Researcher: A tyrosine stands on one of the target's helices, with an arginine beside it and a lysine a turn away. The target is the transcription regulator PadR N-terminal domain-containing protein: MKHTGRHTGAFLLLFLTEGDSYGGRLLQKCEEELPLNPIDSAILYRTLKTLEKEGAVESYLDTSNQDKPMKMYKITTVGKRKLEDFQIDIEEKIKNLSFFLNKYKKWRESNHD

The starting minibinder is: QSEEELKERILEIMDELMNEFRKLLKKYFKKSGLGSEDSYEFIDYVMNAMFNAYDKVEEALSQ

Folding the sequences together gives this model.
């Protein structure tokens, strides 16, 4: 079941509100903080490209360490609006999923375990 | 269409290779005792270069 690919952008934008970051660190945050992490390297880098094309993030080279220039990402005003749209969409989906779980629980209780 | 199915399959293979390559990089850096923040930054640098190459392949497949 592929249940999280369409919300990858939401999580990446959310993490970027905590500060500018690079792809590898964002992937590490996904691995460490998401209870059920569906995001792998291919999904993450492709999603960052899409977000950049949409104007939701900007990339820049951090040259503070000249030996290891890093491609950093920063959330934009467009990205913050997209994050608000994601929040609304997620709440609507939670309403339907909560309805399912509540109805399932009532079915289980009527079958008297 | 068969051509569209082939393009999708190629991109899926490339996604799998990209994920396996990152795992291999992490494995070898850990095995070499290079588990510092610097090794993760180098891995990220390499992965961005790999994705740029794969992105060019995706563009070529769209033409």
């Amino acid at each position: 079941m592929k249940h999280t690919g369409r919300h990858t952008g939401a999580f990446l934008l959310l993490f970027l509100t905590e500060g500018d970051s690079y792809g590898g660190r964002l992937l590490q945050k996904c691995e460490e903080e998401l209870p059920l992490n569906p995001i792998d390297s291919a999904i993450l880098y492709r999603t960052l490209k899409t977000l950049e094309k949409e104007g939701a993030v900007e990339s820049y080279l951090d040259t503070s360490n000249q030996d290891k220039p890093m491609k950093m990402y920063k959330i934009t005003t467009v990205g913050k609006r997209k994050l608000e749209d994601f929040q609304i969409d997620i709440e609507e989906k939670i309403k339907n999923l909560s309805f399912f779980l509540n109805k399932y629980k009532k079915w289980r209780e009527s079958n008297h375990d | 269409q068969s051509e569209e199915e082939l393009k999708e399959r190629i991109l899926e293979i490339m996604d799998e290779l990209m994920n396996e390559f990152r795992k291999l990089l992490k494995k070898y850096f850990k095995k070499s005792g290079l588990g510092s923040e610097d090794s993760y930054e180098f891995i990220d640098y390499v992965m961005n270069a790999m994705f740029n190459a794969y992105d060019k392949v995706e563009e070529a497949l769209s033409q």

How do we judge mutations to this binder?

Modeller: Each trial is compared with the parent sequence, the best design so far. All structures and outcomes here are computed, and none is measured.

Researcher: What do E37->D, N48->T and F51->S do in the second helix?

Modeller: They are predicted to be neutral. Neither this variant nor the starting design docks convincingly, so there are no contacts to compare.

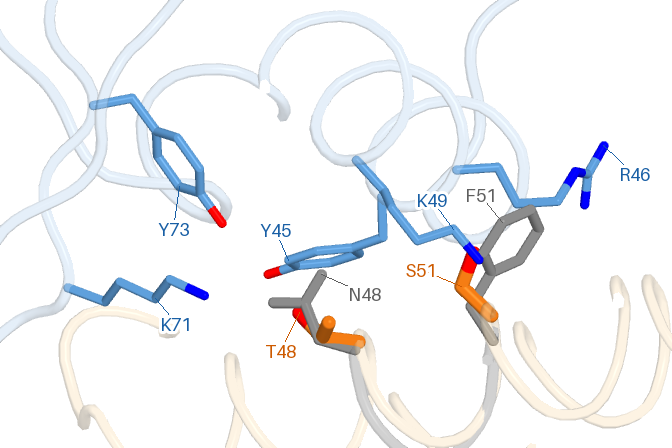
F51->S and N48->T near target Y45, R46 and K49, with the old binder overlaid on the new pose (old side chains gray, new orange, target blue). Only one of the repeated predictions is pictured each time, with dashes for its possible hydrogen bonds; the text counts only contacts that most of the models share.

Researcher: And E37->D with E58->K?

Modeller: That is a predicted loss. One acid shortens and another reverses charge, but without a reliable pose the cause is unclear.

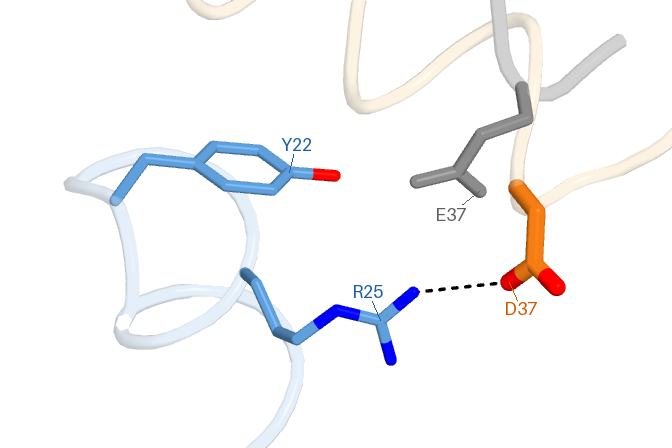
E37->D with target Y22 and R25.

Researcher: What about M18->F, in the first helix?

Modeller: It is predicted to be tolerated. The aromatic ring brings no advantage, and the binder's placement stays uncertain.

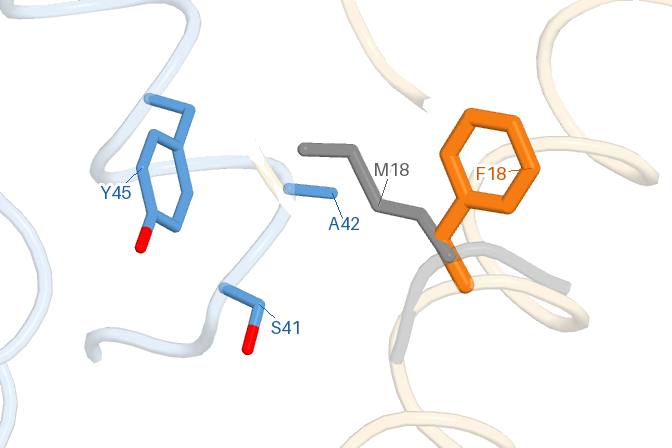
M18->F with target S41, A42 and Y45.

Researcher: R22->M, E41->R and D44->L?

Modeller: The variant is less likely to bind, by the model. Two charges disappear and one flips, with no dependable interface to show which matters.

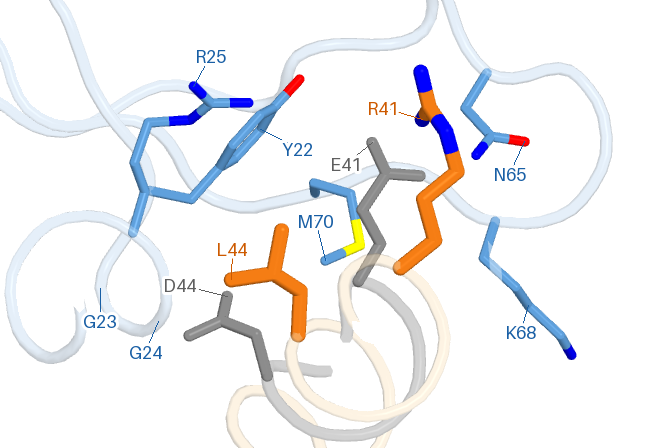
D44->L and E41->R with target Y22, G24, R25, K68 and M70.

Researcher: How do N19->D, D44->N and F51->V fare?

Modeller: They are predicted to be deleterious. An acid and an amide trade places and a ring is lost, but docking remains too uncertain to explain the result.

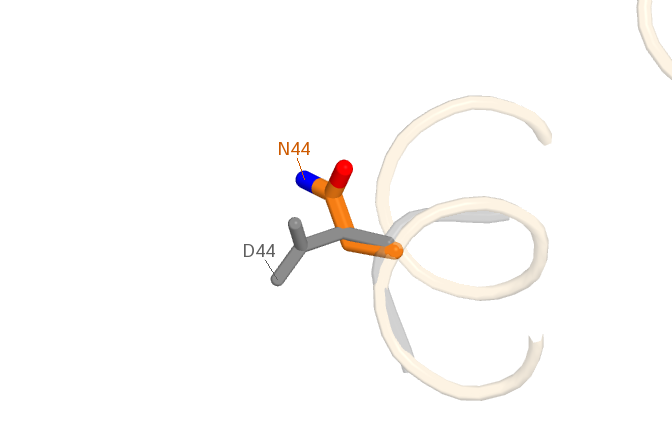
D44->N, with the old binder overlaid on the new pose and no target residue close enough to draw.

Researcher: D44->Y alone?

Modeller: Expect a weaker binder. A bulky ring may suit this position less than a small acid, though no trustworthy contacts support that inference.

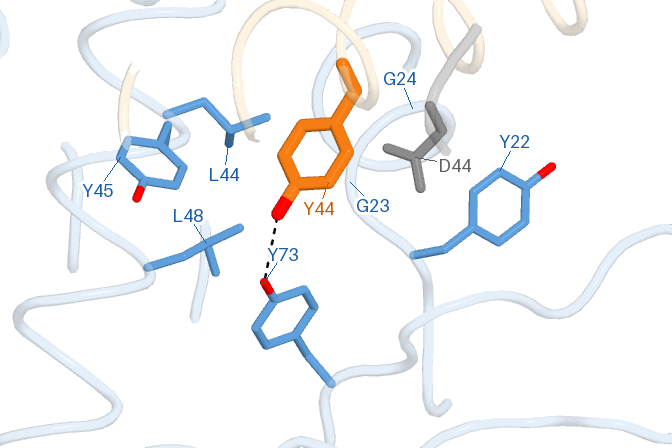
D44->Y with target Y22, G23, G24 and Y45.

Researcher: What about D15->E, D38->N and D44->V?

Modeller: A predicted gain, and this becomes the parent sequence. A defined pose emerges. In the first helix, binder E15 lies against target A42 and R46 and forms a salt bridge with the arginine, perhaps helped by its longer reach. Binder V44 rests on target Y22, G24 and R25, while binder N38 makes no consistent contact. No mutation can take sole credit.

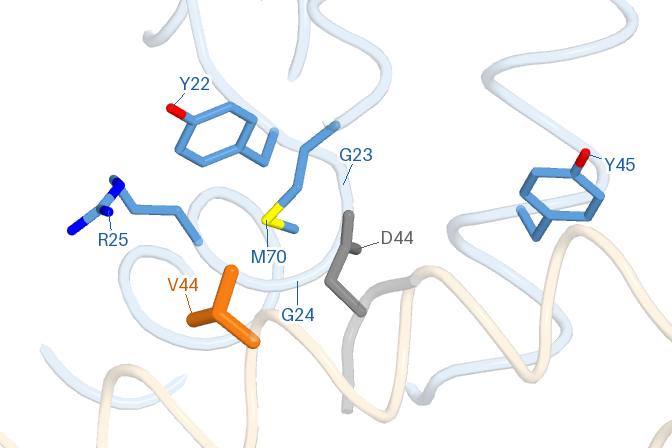
D44->V with target Y22, G24 and R25.

Researcher: N48->T on that background?

Modeller: It is predicted to be severely damaging. Binder N48 sits against target M70, and with threonine the pose is no longer reliable. A shorter, beta-branched side chain may fit poorly there or weaken the helix.

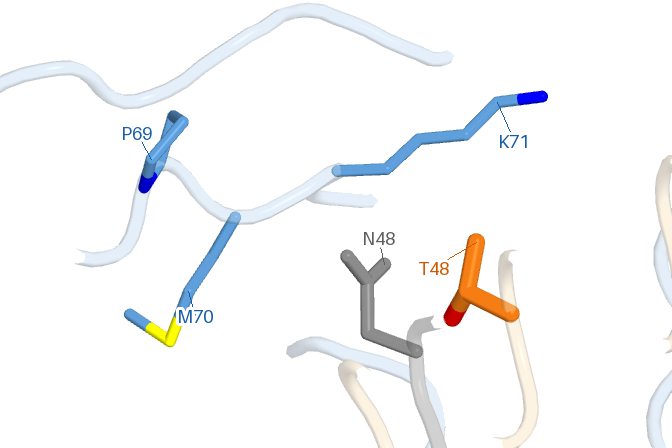
N48->T with target P69, M70 and K71.

Researcher: M14->Q, R22->Y and A49->P?

Modeller: These bring a large predicted loss, and the pose dissolves. In the parent sequence, binder R22 contacts target L27 and pairs with target E31, while binder M14 and A49 make no lasting contact. Proline within the second helix is a plausible culprit, but it is not isolated.

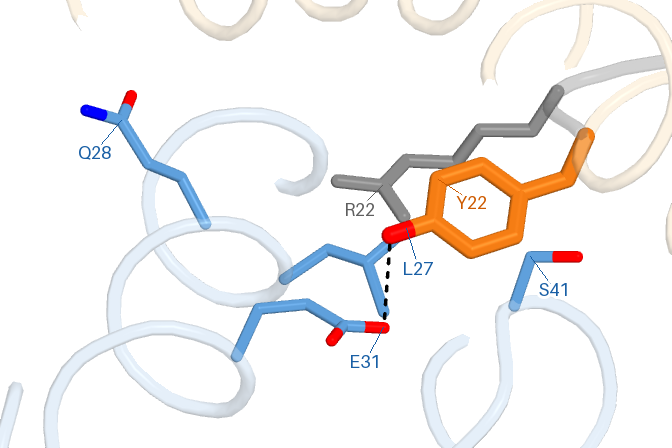
R22->Y with target L27, Q28, E31 and S41.

Researcher: How about N52->D?

Modeller: The variant is expected to be a weaker binder. Docking becomes uncertain even though binder N52 has no stable target contact, so the contacts offer no explanation.

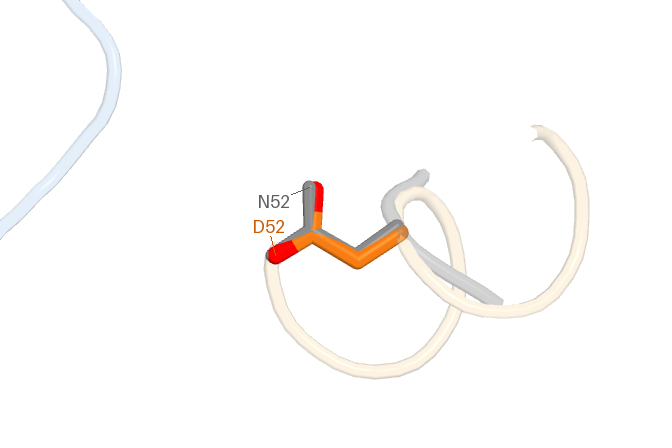
N52->D overlaid on the earlier design's pose, with no target residue close enough to draw.

Researcher: And N52->D together with V44->D and M47->L?

Modeller: This set is predicted to be beneficial and is carried forward. The pose shifts. The restored binder D44 keeps valine's contacts with target Y22 and G24, exchanges target R25 for M70, and hydrogen-bonds to the target's G24 backbone and Y45, which valine's side chain cannot do. Where binder M47 only grazes target S41, L47 leans on target Y45. Binder D52 has no regular partner.

Elsewhere, binder M18 and N19 engage target S41, and binder E37 hydrogen-bonds to target Y22. Binder E41 loses its salt bridge to target R25, binder N19 its bond to the target's A42 backbone, and binder E15 some packing against target R46. The benefit may come from the whole rearrangement.

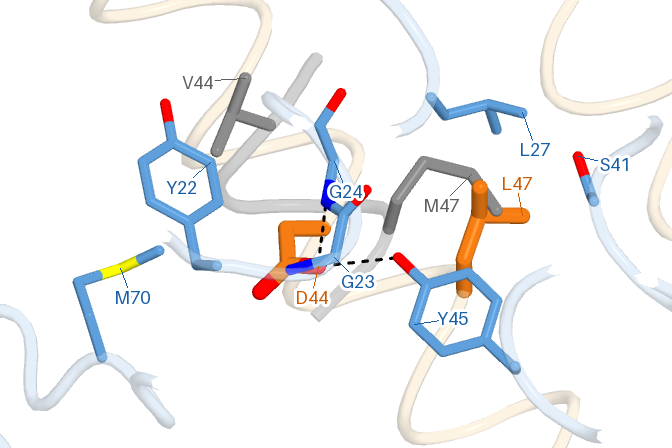
V44->D and M47->L with target Y22, G24, S41, Y45 and M70.

Researcher: What do R22->Y and Y45->L do?

Modeller: The design is more likely to bind, by the model, and becomes the parent sequence. Binder R22's salt bridge to target E31 and hydrogen bond to target Q28 give way to a ring that covers target L27, E31 and S41 and hydrogen-bonds to E31. Binder L45 keeps the old tyrosine's contacts with target K68 and M70 but loses target P69 and its backbone bond.

Binder M18 now reaches target Y45, binder Y40 meets target G24, and binder N19 regains the target's A42 backbone. Either mutation could be responsible, but tyrosine at binder position 22 is evidently workable in this setting.

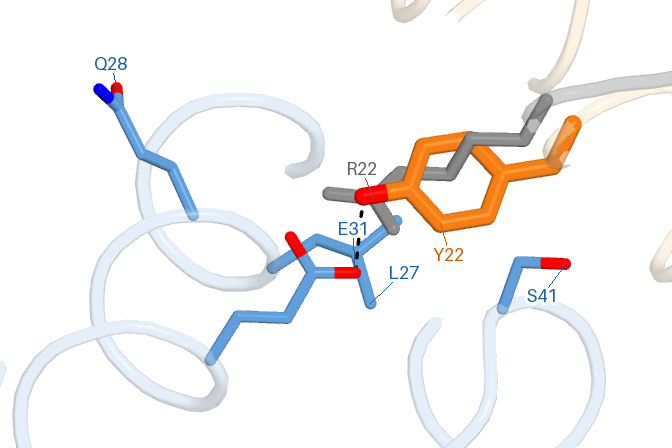
R22->Y with target L27, Q28, E31 and S41.

Researcher: E41->F, L45->W and L47->F?

Modeller: The three aromatics are predicted to be damaging. Binder F41 gives up the glutamate's salt bridge to target K68 and its contact with target Y22. Binder W45 trades target M70 for P69, including a backbone hydrogen bond. Binder F47 adds target S41, and binder F51 gains target A42. However, binder M18 loses target A42 and Y45, and binder F42 loses target K68. The added bulk may not repay the lost charge pair and disturbed packing.

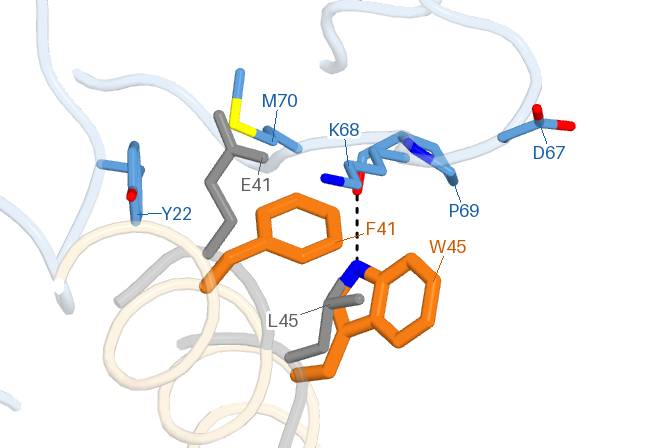
E41->F and L45->W with target Y22, K68, P69 and M70.

Researcher: And D55->S, further along the second helix?

Modeller: It is predicted to be advantageous and joins the parent sequence. Binder D55's packing and salt bridge with target K49 become a hydrogen bond from serine. The contacts alone don't explain the gain. Perhaps a small neutral group costs less to pull out of water, especially with binder E58 available to pair with that lysine.

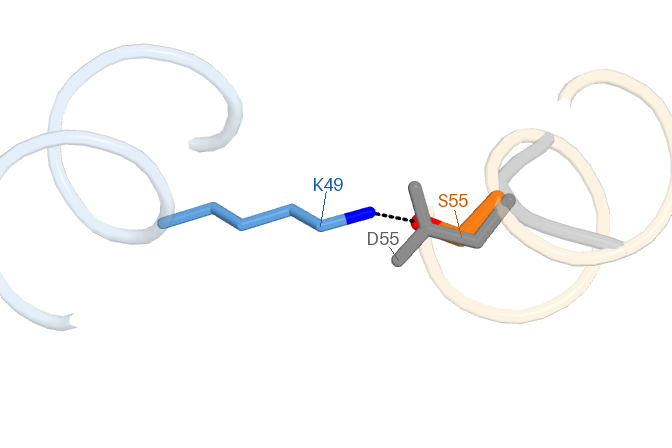
D55->S with target K49.

Researcher: M18->I?

Modeller: That gives a predicted loss. Binder M18 nestles against target S41, A42 and Y45, whereas isoleucine only brushes the first two. Reach seems to matter: isoleucine branches early, while methionine and the phenylalanine tolerated in the starting design extend further.

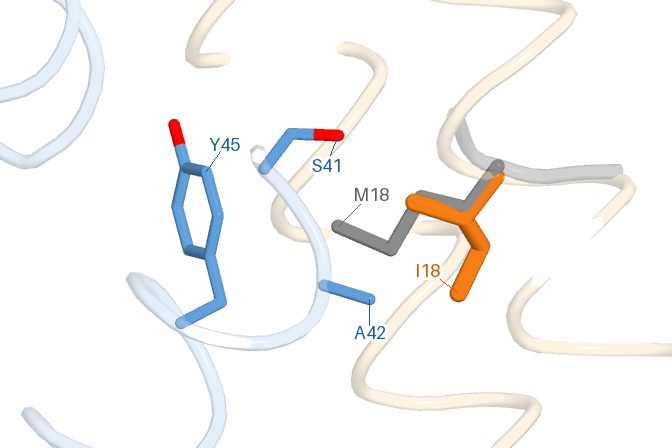
M18->I with target S41, A42 and Y45.

Researcher: What if E15->D accompanies M18->I?

Modeller: Binding is expected to be weaker than for the parent sequence. Binder D15 preserves the contact with target A42 and the salt bridge to target R46, but binder I18 meets only A42. The isoleucine probably accounts for the loss, given its result alone.

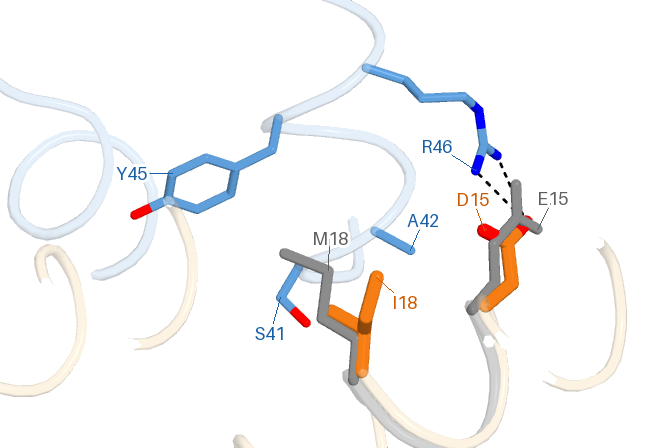
M18->I and E15->D with target S41, A42, Y45 and R46.

Researcher: L11->E, S36->K and K56->E?

Modeller: The combination is predicted to be deleterious. Binder S36 only skims target Q28, while K36 lies against it and forms a salt bridge with target E32. Binder positions 11 and 56 have no persistent target contact before or after, so the interface doesn't explain the loss. The new acids might unsettle the binder itself.

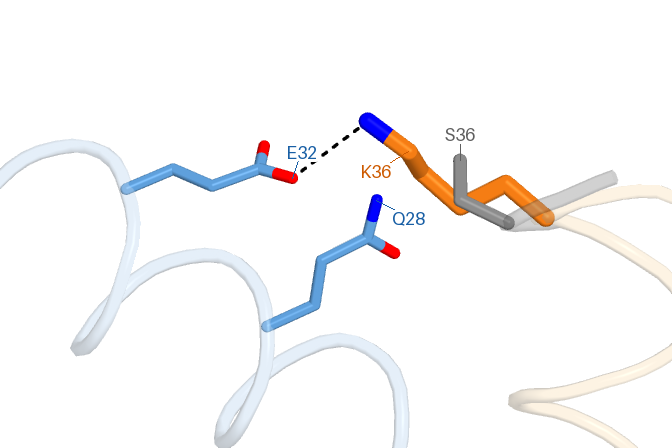
S36->K with target Q28 and E32.

Researcher: And S36->K with E15->D?

Modeller: The model predicts essentially no change, so the parent sequence stays. Binder K36 again engages target Q28 and E32, and binder D15 keeps glutamate's partners, target A42 and R46. An extra salt bridge does not guarantee a predicted gain.

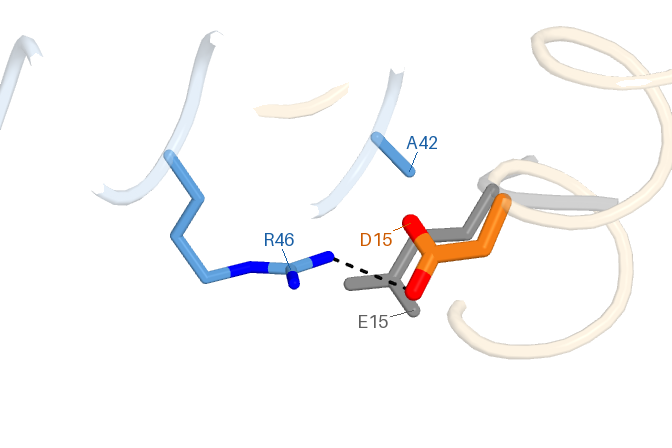
E15->D with target A42 and R46.

Researcher: What about L11->E with E15->D?

Modeller: This variant is less likely to bind, by the model. Binder E11 makes glancing contact with target R46, binder D15 keeps its salt bridge and lies closer against that arginine, and binder E58 pairs with it too. Meanwhile binder M18 loses target S41. Both trials containing L11->E are predicted losses, which suggests the leucine helps support the binder, though it is never changed alone.

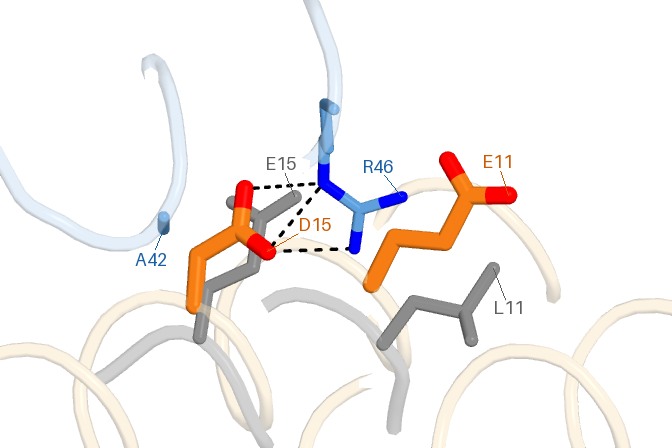
E15->D and L11->E with target A42 and R46.

Researcher: Which design is best overall?

Modeller: It carries D15->E, R22->Y, D38->N, Y45->L, M47->L, N52->D and D55->S, with binder D44 restored. It shows a large predicted gain over the start and a confidently modelled interface. Its sequence is: QSEEELKERILEIMEELMNEFYKLLKKYFKKSGLGSENSYEFIDLVLNAMFDAYSKVEEALSQ

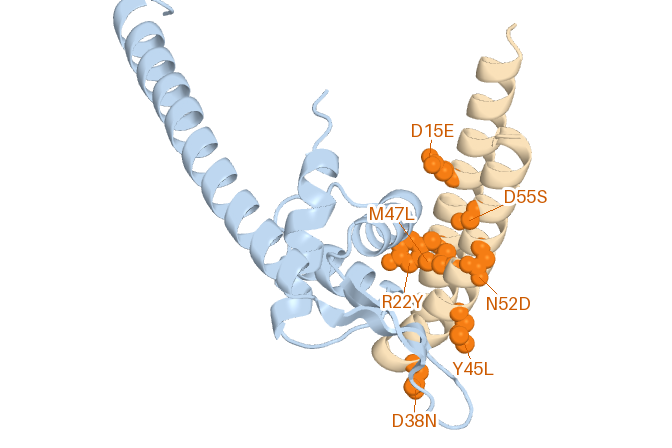
The whole final complex, with the target pale blue, the binder pale orange and side chains that differ from the start as orange spheres.

Researcher: So what does this target want from a binder?

Modeller: The predictions favor surrounding target Y45 with the binder's hydrophobic M18, L47 and F51, plus the amide of N48. They favor a small acid at binder position 44, hydrogen-bonding to that tyrosine and to the backbone of target G23 and G24. Binder N19 supplies polar contacts to target D40, S41 and the A42 backbone.

Around this centre, binder acids at 15, 37, 41 and 58 meet target R46, R25, K68 and K49 respectively, with a small hydroxyl at binder 55 also reaching K49. Target E31 takes hydrogen bonds from binder Y22 and Y40 and a salt bridge from binder K26. Several of these roles rest on modelled contacts rather than single mutations.

The predictions argue against beta-branched replacements at binder positions 18 and 48. With less certainty, because the mutations come in groups, they also disfavor proline within the second helix, an acid at binder 11, and crowding binder 41, 45 and 47 with aromatics all at once.